Researcher: A lone tryptophan sits among the aromatic and charged residues of this site, on an ArsR family transcriptional regulator from an unclassified Halorubrum. The binder is a 63-residue minibinder with two helices.

Target: MMGSDPDIETWIEHTSPFERVWSVIQPASEPRSANWVASEAVVAEETAQTHLDQLVEVGVLVADTDTDPITYTTDPIYQRFQTIRELLAEHDRDGLEQLKADLQAQISAWQAQYGVNSPAALREQATTEPDSEKTSSLRRTAADWELVEYRVTVVDQVLRNYDTYRSAVSP

Starting binder: SDREELRRARRAFRRANRRLTRALDDGDGPGGWASLSPEQRERLLRRFDRAARRFMRAYEAVA

Co-folded model of the target and the binder:
Amino acid sequence: MMGSDPDIETWIEHTSPFERVWSVIQPASEPRSANWVASEAVVAEETAQTHLDQLVEVGVLVADTDTDPITYTTDPIYQRFQTIRELLAEHDRDGLEQLKADLQAQISAWQAQYGVNSPAALREQATTEPDSEKTSSLRRTAADWELVEYRVTVVDQVLRNYDTYRSAVSP
Amino acid sequence: SDREELRRARRAFRRANRRLTRALDDGDGPGGWASLSPEQRERLLRRFDRAARRFMRAYEAVA
Repeated sequence: MMGSDPDIETWIEHTSPFERVWSVIQPASEPRSANWVASEAVVAEETAQTHLDQLVEVGVLVADTDTDPITYTTDPIYQRFQTIRELLAEHDRDGLEQLKADLQAQISAWQAQYGVNSPAALREQATTEPDSEKTSSLRRTAADWELVEYRVTVVDQVLRNYDTYRSAVSP
Repeated sequence: SDREELRRARRAFRRANRRLTRALDDGDGPGGWASLSPEQRERLLRRFDRAARRFMRAYEAVA
């Protein structure tokens, strides 16, 4: 009971349409249409469209106008800065050094397990795999590996300029 | 008014975002990130952070 309709009704009552649209699109792992966002955010499609377009105008989101329907994702530069903000909120320099080491250890483990040095090489391995379940697993692992590599890049960027980023980011 | 603040916040964020984006895209070239001093990088990042937060607050106040 407590995780269903009452939770949704409470969320709707305590949030604005924009807050719901933002909460849905910000963490989305792949491009999403205005219709999908509207359904998830419990708003009219026209309302979702308006907010998404406003966020594109200022550079928070990017729209792919070559798809039908148009799809939206978080702008890569904006997303990187939000990642930096979160990292600095959760870690000091020593914490970031440890996080970097942990992420690199994970990459090393994948390299050893599959005998390849990159997620691209792992995807290549998947193309020659006759077992469909193993192919899907390799592709998922390659995607996870790409995300970890991205996070290492961002953590490394923050560490190389730690005092600058710490000083620039307001509480 | 809230509408006037939103207009100002939108312009400020678009400007700050464009400047940060250009610096990152230009990379090692003139005006690119690698050629900026630590002070210039801090100012660019601070302006982006402040403008983004100002815009989101102003937008929420109107939306």

Modeller: Every structure here, and every gain, loss or tie, is a computed estimate rather than a measurement. Each trial is compared with the parent, the best design so far. Changed residues are always the binder's, and the residues they touch are the target's.

Researcher: F13, on the first helix, rests against the target's V58, V60 and Y78. D49, on the second, touches F81 and forms a salt bridge with R85. Does F13Q+D49G make the binder stick better?

Modeller: No, predicted binding is far worse, with no reliable placement on the target. Losing the ring, losing the charge or putting flexible glycine in a helix could each contribute.

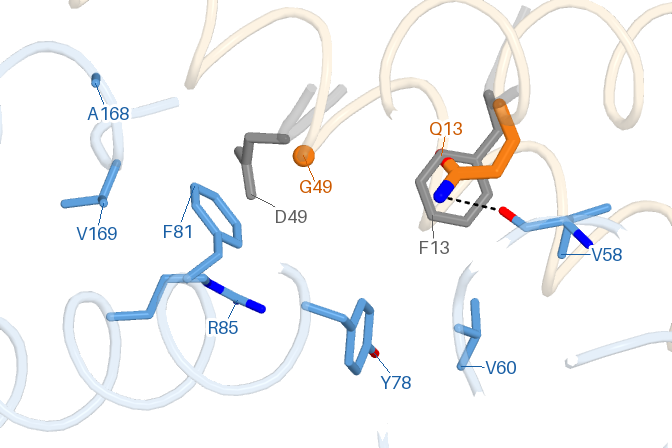
F13Q+D49G near target V58, V60, Y78, F81 and R85, with old side chains gray, new ones orange and target residues blue. The close-ups each come from a single predicted structure, whose polar contacts are dashed; the text goes by what most predictions agree on, which may be fewer bonds.

Researcher: R10 hydrogen-bonds to Q54 and pairs with E57. E60, late in the second helix, touches F18 near the similarly charged E19. Say what R10K+E60R does to the interaction.

Modeller: It tightens the predicted interaction and becomes the parent. K10 keeps both polar contacts and adds V58, while R60 stays on F18. Removing repulsion from E19 plausibly helps, though neither change is tested alone.

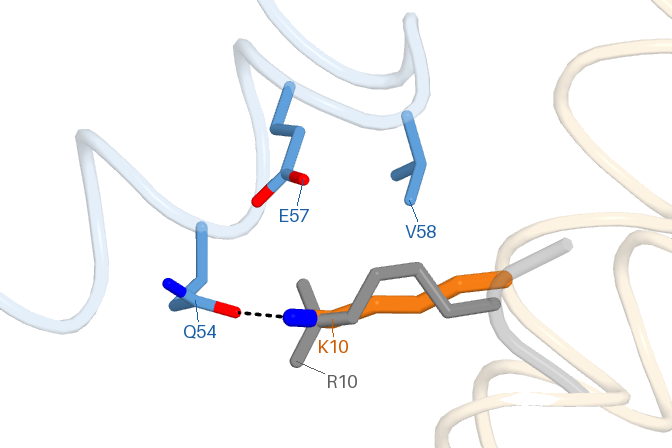
R10K beside target Q54, E57 and V58.

Researcher: On the second helix, E42 lies against S167 and A168, and F48 against I77, Y78 and F81. Would E42D+F48M be a step backward?

Modeller: Yes, predicted binding worsens sharply, and no dependable complex emerges. The shorter acid may lose reach, and methionine may fit the aromatic patch less well than a ring.

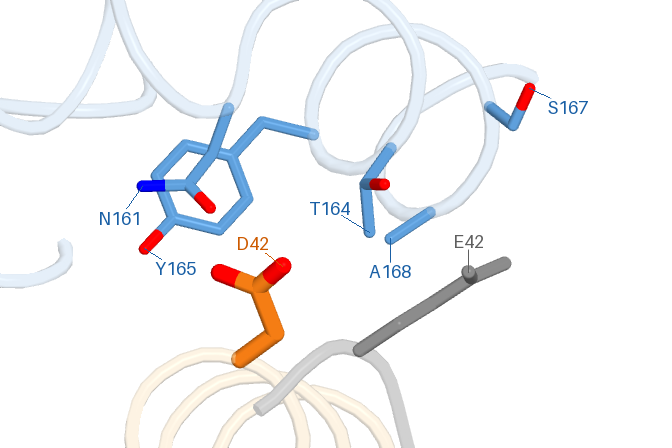
E42D near target N161, S167 and A168.

Researcher: F13 covers V58, V60 and Y78, and R41, early in the second helix, hydrogen-bonds to N161. Is the F13L+R41K version a better binder than the parent?

Modeller: No, it is predicted to be much poorer. L13 keeps only V58, and K41 just grazes N161 and T164. The binder's N17 also shifts its backbone hydrogen bond from target V58 to G59, suggesting altered seating.

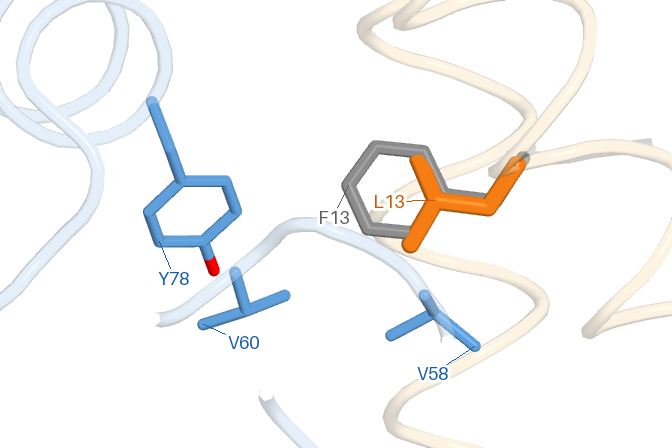
F13L against target V58, V60 and Y78.

Researcher: K10 contacts Q54, E57 and V58, and R60 leans on F18. Does K10L+R60W improve binding?

Modeller: No, the prediction is far worse, and the binder finds no convincing position. Leucine cannot make lysine's polar contacts, and tryptophan may be too bulky beside F18, but their effects cannot be separated.

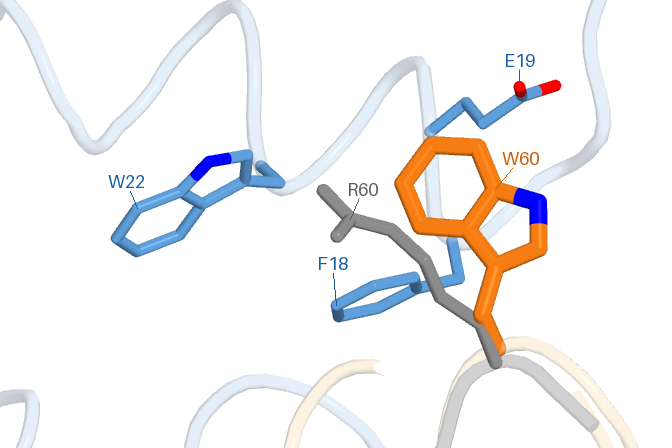
R60W near target F18, E19 and W22.

Researcher: T21, on the first helix, touches I77, while P38, on the second, only brushes T164. What does T21F+P38Y do?

Modeller: It greatly loosens the predicted interaction, leaving no trustworthy arrangement. The new rings may crowd the interface, or losing proline may disturb the start of the helix.

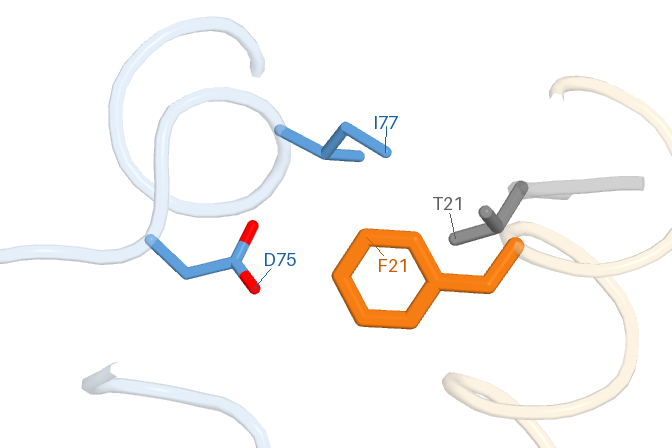
T21F beside target D75 and I77.

Researcher: W33, in the connecting loop, hardly reaches Y165, and R60 rests on F18. Would W33F+R60A set the binder back?

Modeller: Yes, a long way, by prediction. F33 is just as peripheral, and A60 nearly loses F18, although the binder's M56 picks it up. Alanine may be too short, or tryptophan may support the binder's own fold.

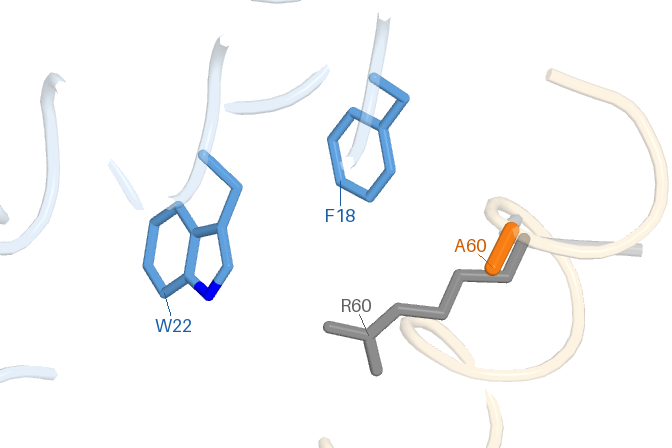
R60A near target F18 and W22.

Researcher: F13 spans V58, V60 and Y78, and L20, further along its helix, meets I77 and F81. Does F13L+L20F give a better binder?

Modeller: No, a much poorer one in the model. F20 keeps the same partners, but L13 retains only V58, and the binder's N17 loses its backbone hydrogen bond. Leucine at 13 is a suspect, since both designs carrying it fall, but it never appears alone.

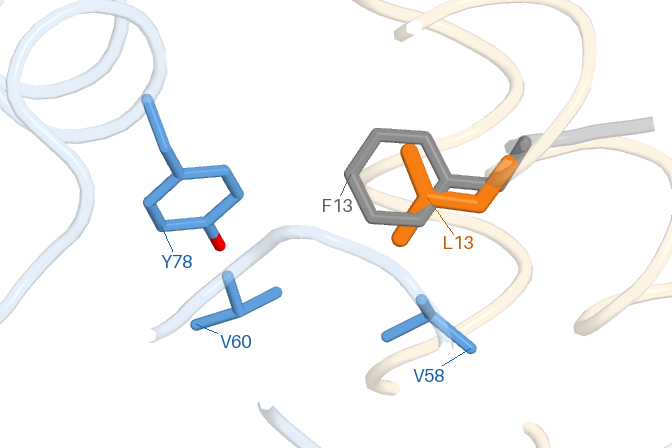
F13L beside target V58, V60 and Y78.

Researcher: F48 nestles against I77, Y78 and F81. Does F48Y make the binder stick better?

Modeller: Yes, it improves predicted binding and is carried forward. Y48 keeps I77 and F81 and hydrogen-bonds to the backbone of Y78. The gain belongs to this one change, probably because the ring preserves packing while the hydroxyl finds a polar partner.

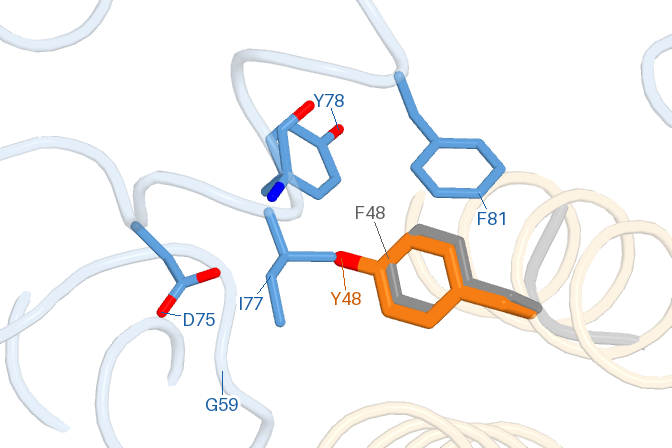
F48Y among target I77, Y78 and F81.

Researcher: F13 still lies over V58, V60 and Y78, and E42 against S167 and A168. Say what F13E+E42H does.

Modeller: It loosens the predicted interaction drastically, and no credible pose results. A charge on that hydrophobic patch is likely costly, though histidine at 42 may share the blame.

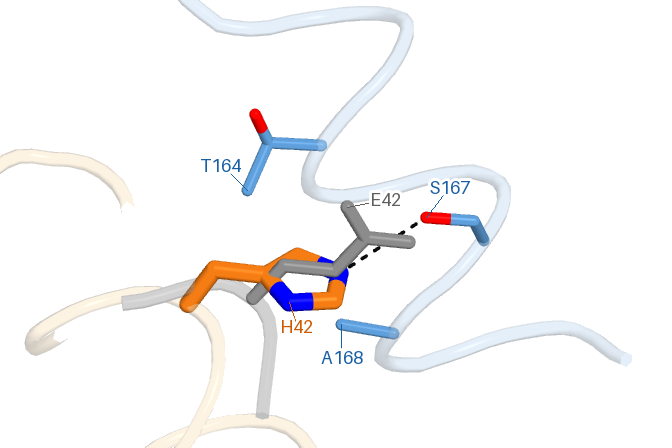
E42H near target T164, S167 and A168.

Researcher: On the first helix, N17 now only skims V58 and G59, and L24 touches I77. Would N17K+L24E be a step backward?

Modeller: No, a predicted step forward, and the new parent. K17 forms a salt bridge with D75, and E24 with R80. The binder's F55 also gains target L55 and V60. Matching charges beside the hydrophobic patch probably helps, though the credit belongs to the pair.

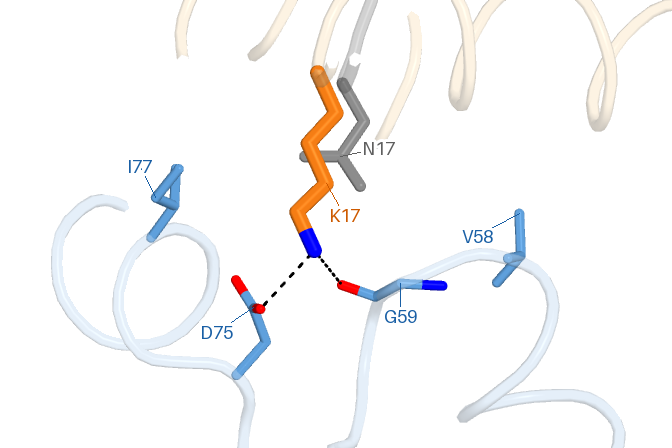
N17K near target V58, G59, D75 and I77.

Researcher: E42 touches A168. R53, on the same helix, lies against S170 and hydrogen-bonds to its backbone, but sits near the positive R85. Is E42D+R53F better than the parent?

Modeller: No, it is predicted to be poorer. D42 scarcely reaches N161, F53 scarcely reaches R85, and the binder's R41 loses its hydrogen bond to N161. Any relief from repulsion seems outweighed by lost contacts.

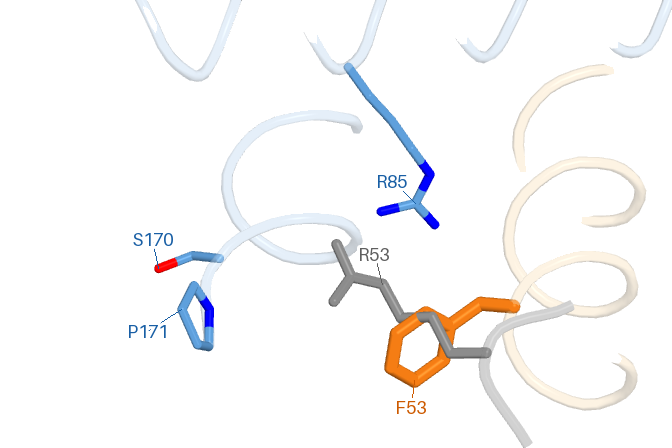
R53F near target R85, S170 and P171.

Researcher: A63, the binder's last residue, touches F18. Does A63M improve binding?

Modeller: No, predicted binding stays roughly where it is, so the parent stands. M63 lies against H51 instead, apparently trading one peripheral contact for another.

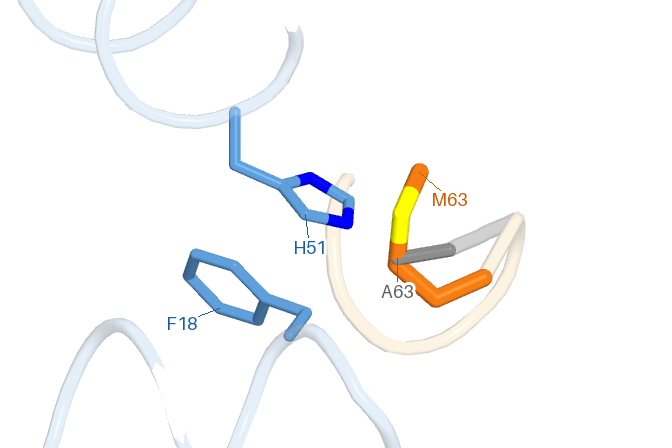
A63M beside target F18 and H51.

Researcher: K17 pairs with D75. R46, on the second helix, touches A168 and hydrogen-bonds to the backbone of S167. What does K17D+R46L do?

Modeller: It loosens the predicted interaction considerably. D17 puts a negative charge beside the negative D75, and L46 keeps A168 but cannot make the hydrogen bond. Both plausibly hurt.

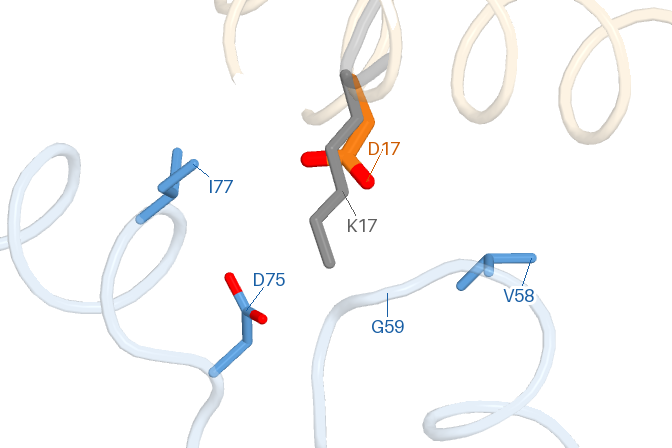
K17D near target D75 and I77.

Researcher: L20 now rests on F81, and E42 on A168. Would L20V+E42D be a setback?

Modeller: Yes, a large predicted one. V20 touches I77 instead, and D42 gains a salt bridge with R160 and a hydrogen bond to N161. But the binder's E24 loses R80, its R41 loses N161 and its F13 loses Y78. The new bonds may come from a shifted, less favorable pose.

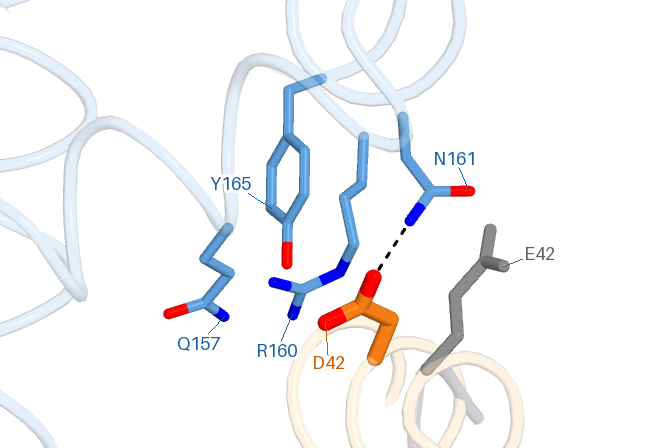
E42D near target R160 and N161, with the old binder laid onto the new pose.

Researcher: M56, on the second helix, contacts F18, W22 and V60. R60 touches F18 and now pairs with E19. Is the M56I+R60Q version a better binder?

Modeller: No, they are on par in the prediction, and the parent stays. I56 keeps only W22, and Q60 keeps F18 without the salt bridge. That suggests a positive charge is not essential at 60.

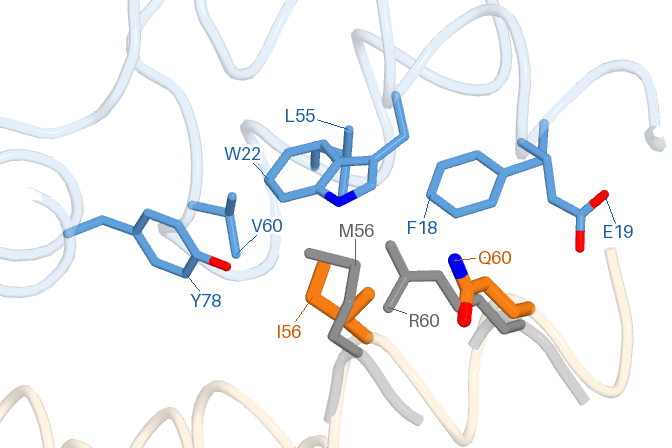
M56I+R60Q near target F18, E19, W22 and V60.

Researcher: K10 hydrogen-bonds to Q54, pairs with E57 and touches V58. Does K10M make the binder stick better?

Modeller: No, predicted binding is about level, and the change is not kept. M10 lies along Q54, E57 and V58, so a long, unbranched side chain may make up in packing what it loses in polar bonds.

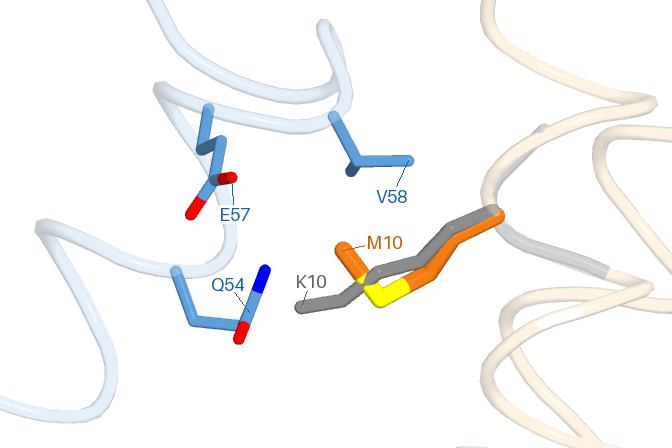
K10M along target Q54, E57 and V58.

Researcher: The parent's F13 contacts V58, V60 and Y78. Say what F13I does to the interaction.

Modeller: Nothing notable; the predicted interaction holds, and so does the parent. I13 keeps only V58, while the binder's Y48 trades its hydrogen bond for packing against Y78. The ring at 13 appears dispensable in this parent.

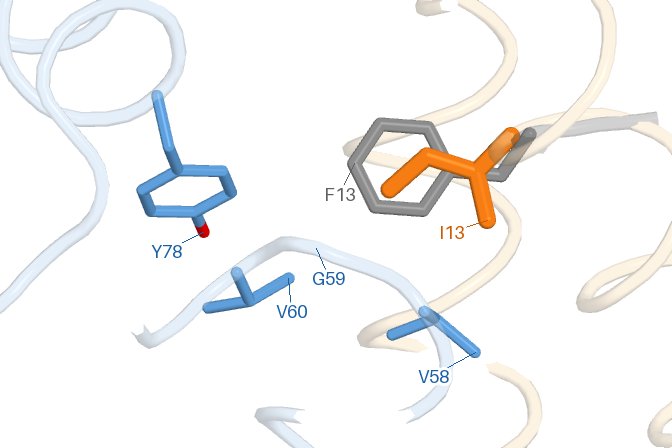
F13I near target V58, V60 and Y78.

Researcher: F13 has those same partners, and R41 hydrogen-bonds to N161. Would F13M+R41K be a step backward?

Modeller: No, the prediction is more like standing still. M13 keeps only V58, and K41 preserves the hydrogen bond. Leucine also keeps only V58, so those contacts do not explain why its designs fare so badly. Side-chain shape, the accompanying changes or their earlier parent may matter.

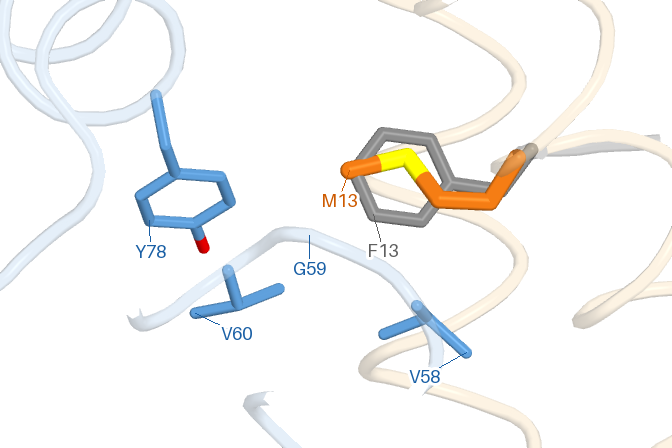
F13M near target V58, V60 and Y78.

Researcher: Which design comes out best?

Modeller: The one carrying R10K+E60R, F48Y and N17K+L24E. It is predicted to bind far better than the start, with a confidently modelled interface.

Final binder: SDREELRRAKRAFRRAKRRLTRAEDDGDGPGGWASLSPEQRERLLRRYDRAARRFMRAYRAVA

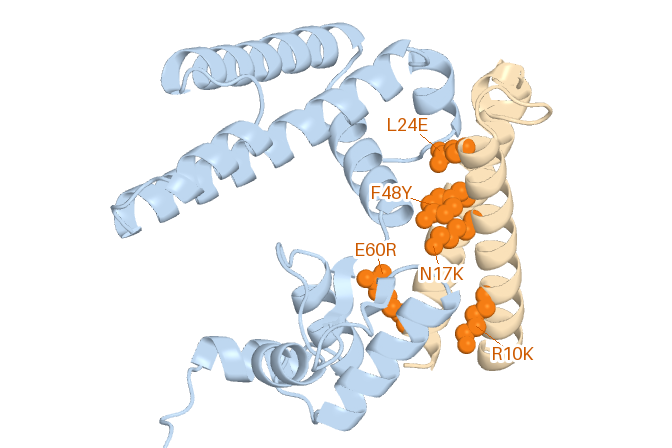
The whole final complex, with the target pale blue, the binder pale orange and side chains that differ from the start as orange spheres.

Researcher: What does this target want from a binder?

Modeller: The predictions favor hydrophobic packing edged with matched charges. Binder position 48 suits tyrosine, with its ring against I77 and F81 and a hydrogen bond to the Y78 backbone. Position 13 suits phenylalanine over V58, though isoleucine or methionine serves in the best design. The binder's L20 and L45 cover F81, and its F55, M56 and Y59 cover the patch around V58, F18 and W22, although L45, F55 and Y59 are never varied.

Around these, the predictions favor lysine at 17 facing D75 together with glutamate at 24 facing R80. They also favor a long side chain at 10, lysine or methionine, and arginine or glutamine at 60 beside F18 and E19. The best design keeps binder E42, R46, D49 and R53 against the target's tail, with D49 also pairing with R85.

They argue against like charges facing D75 or E19, polar residues or leucine at 13, replacing E42, glycine at 49, and new aromatic bulk at 20, 21, 38, 53 or 60. Those warnings all come from paired changes, so each is a suspicion about the individual residue.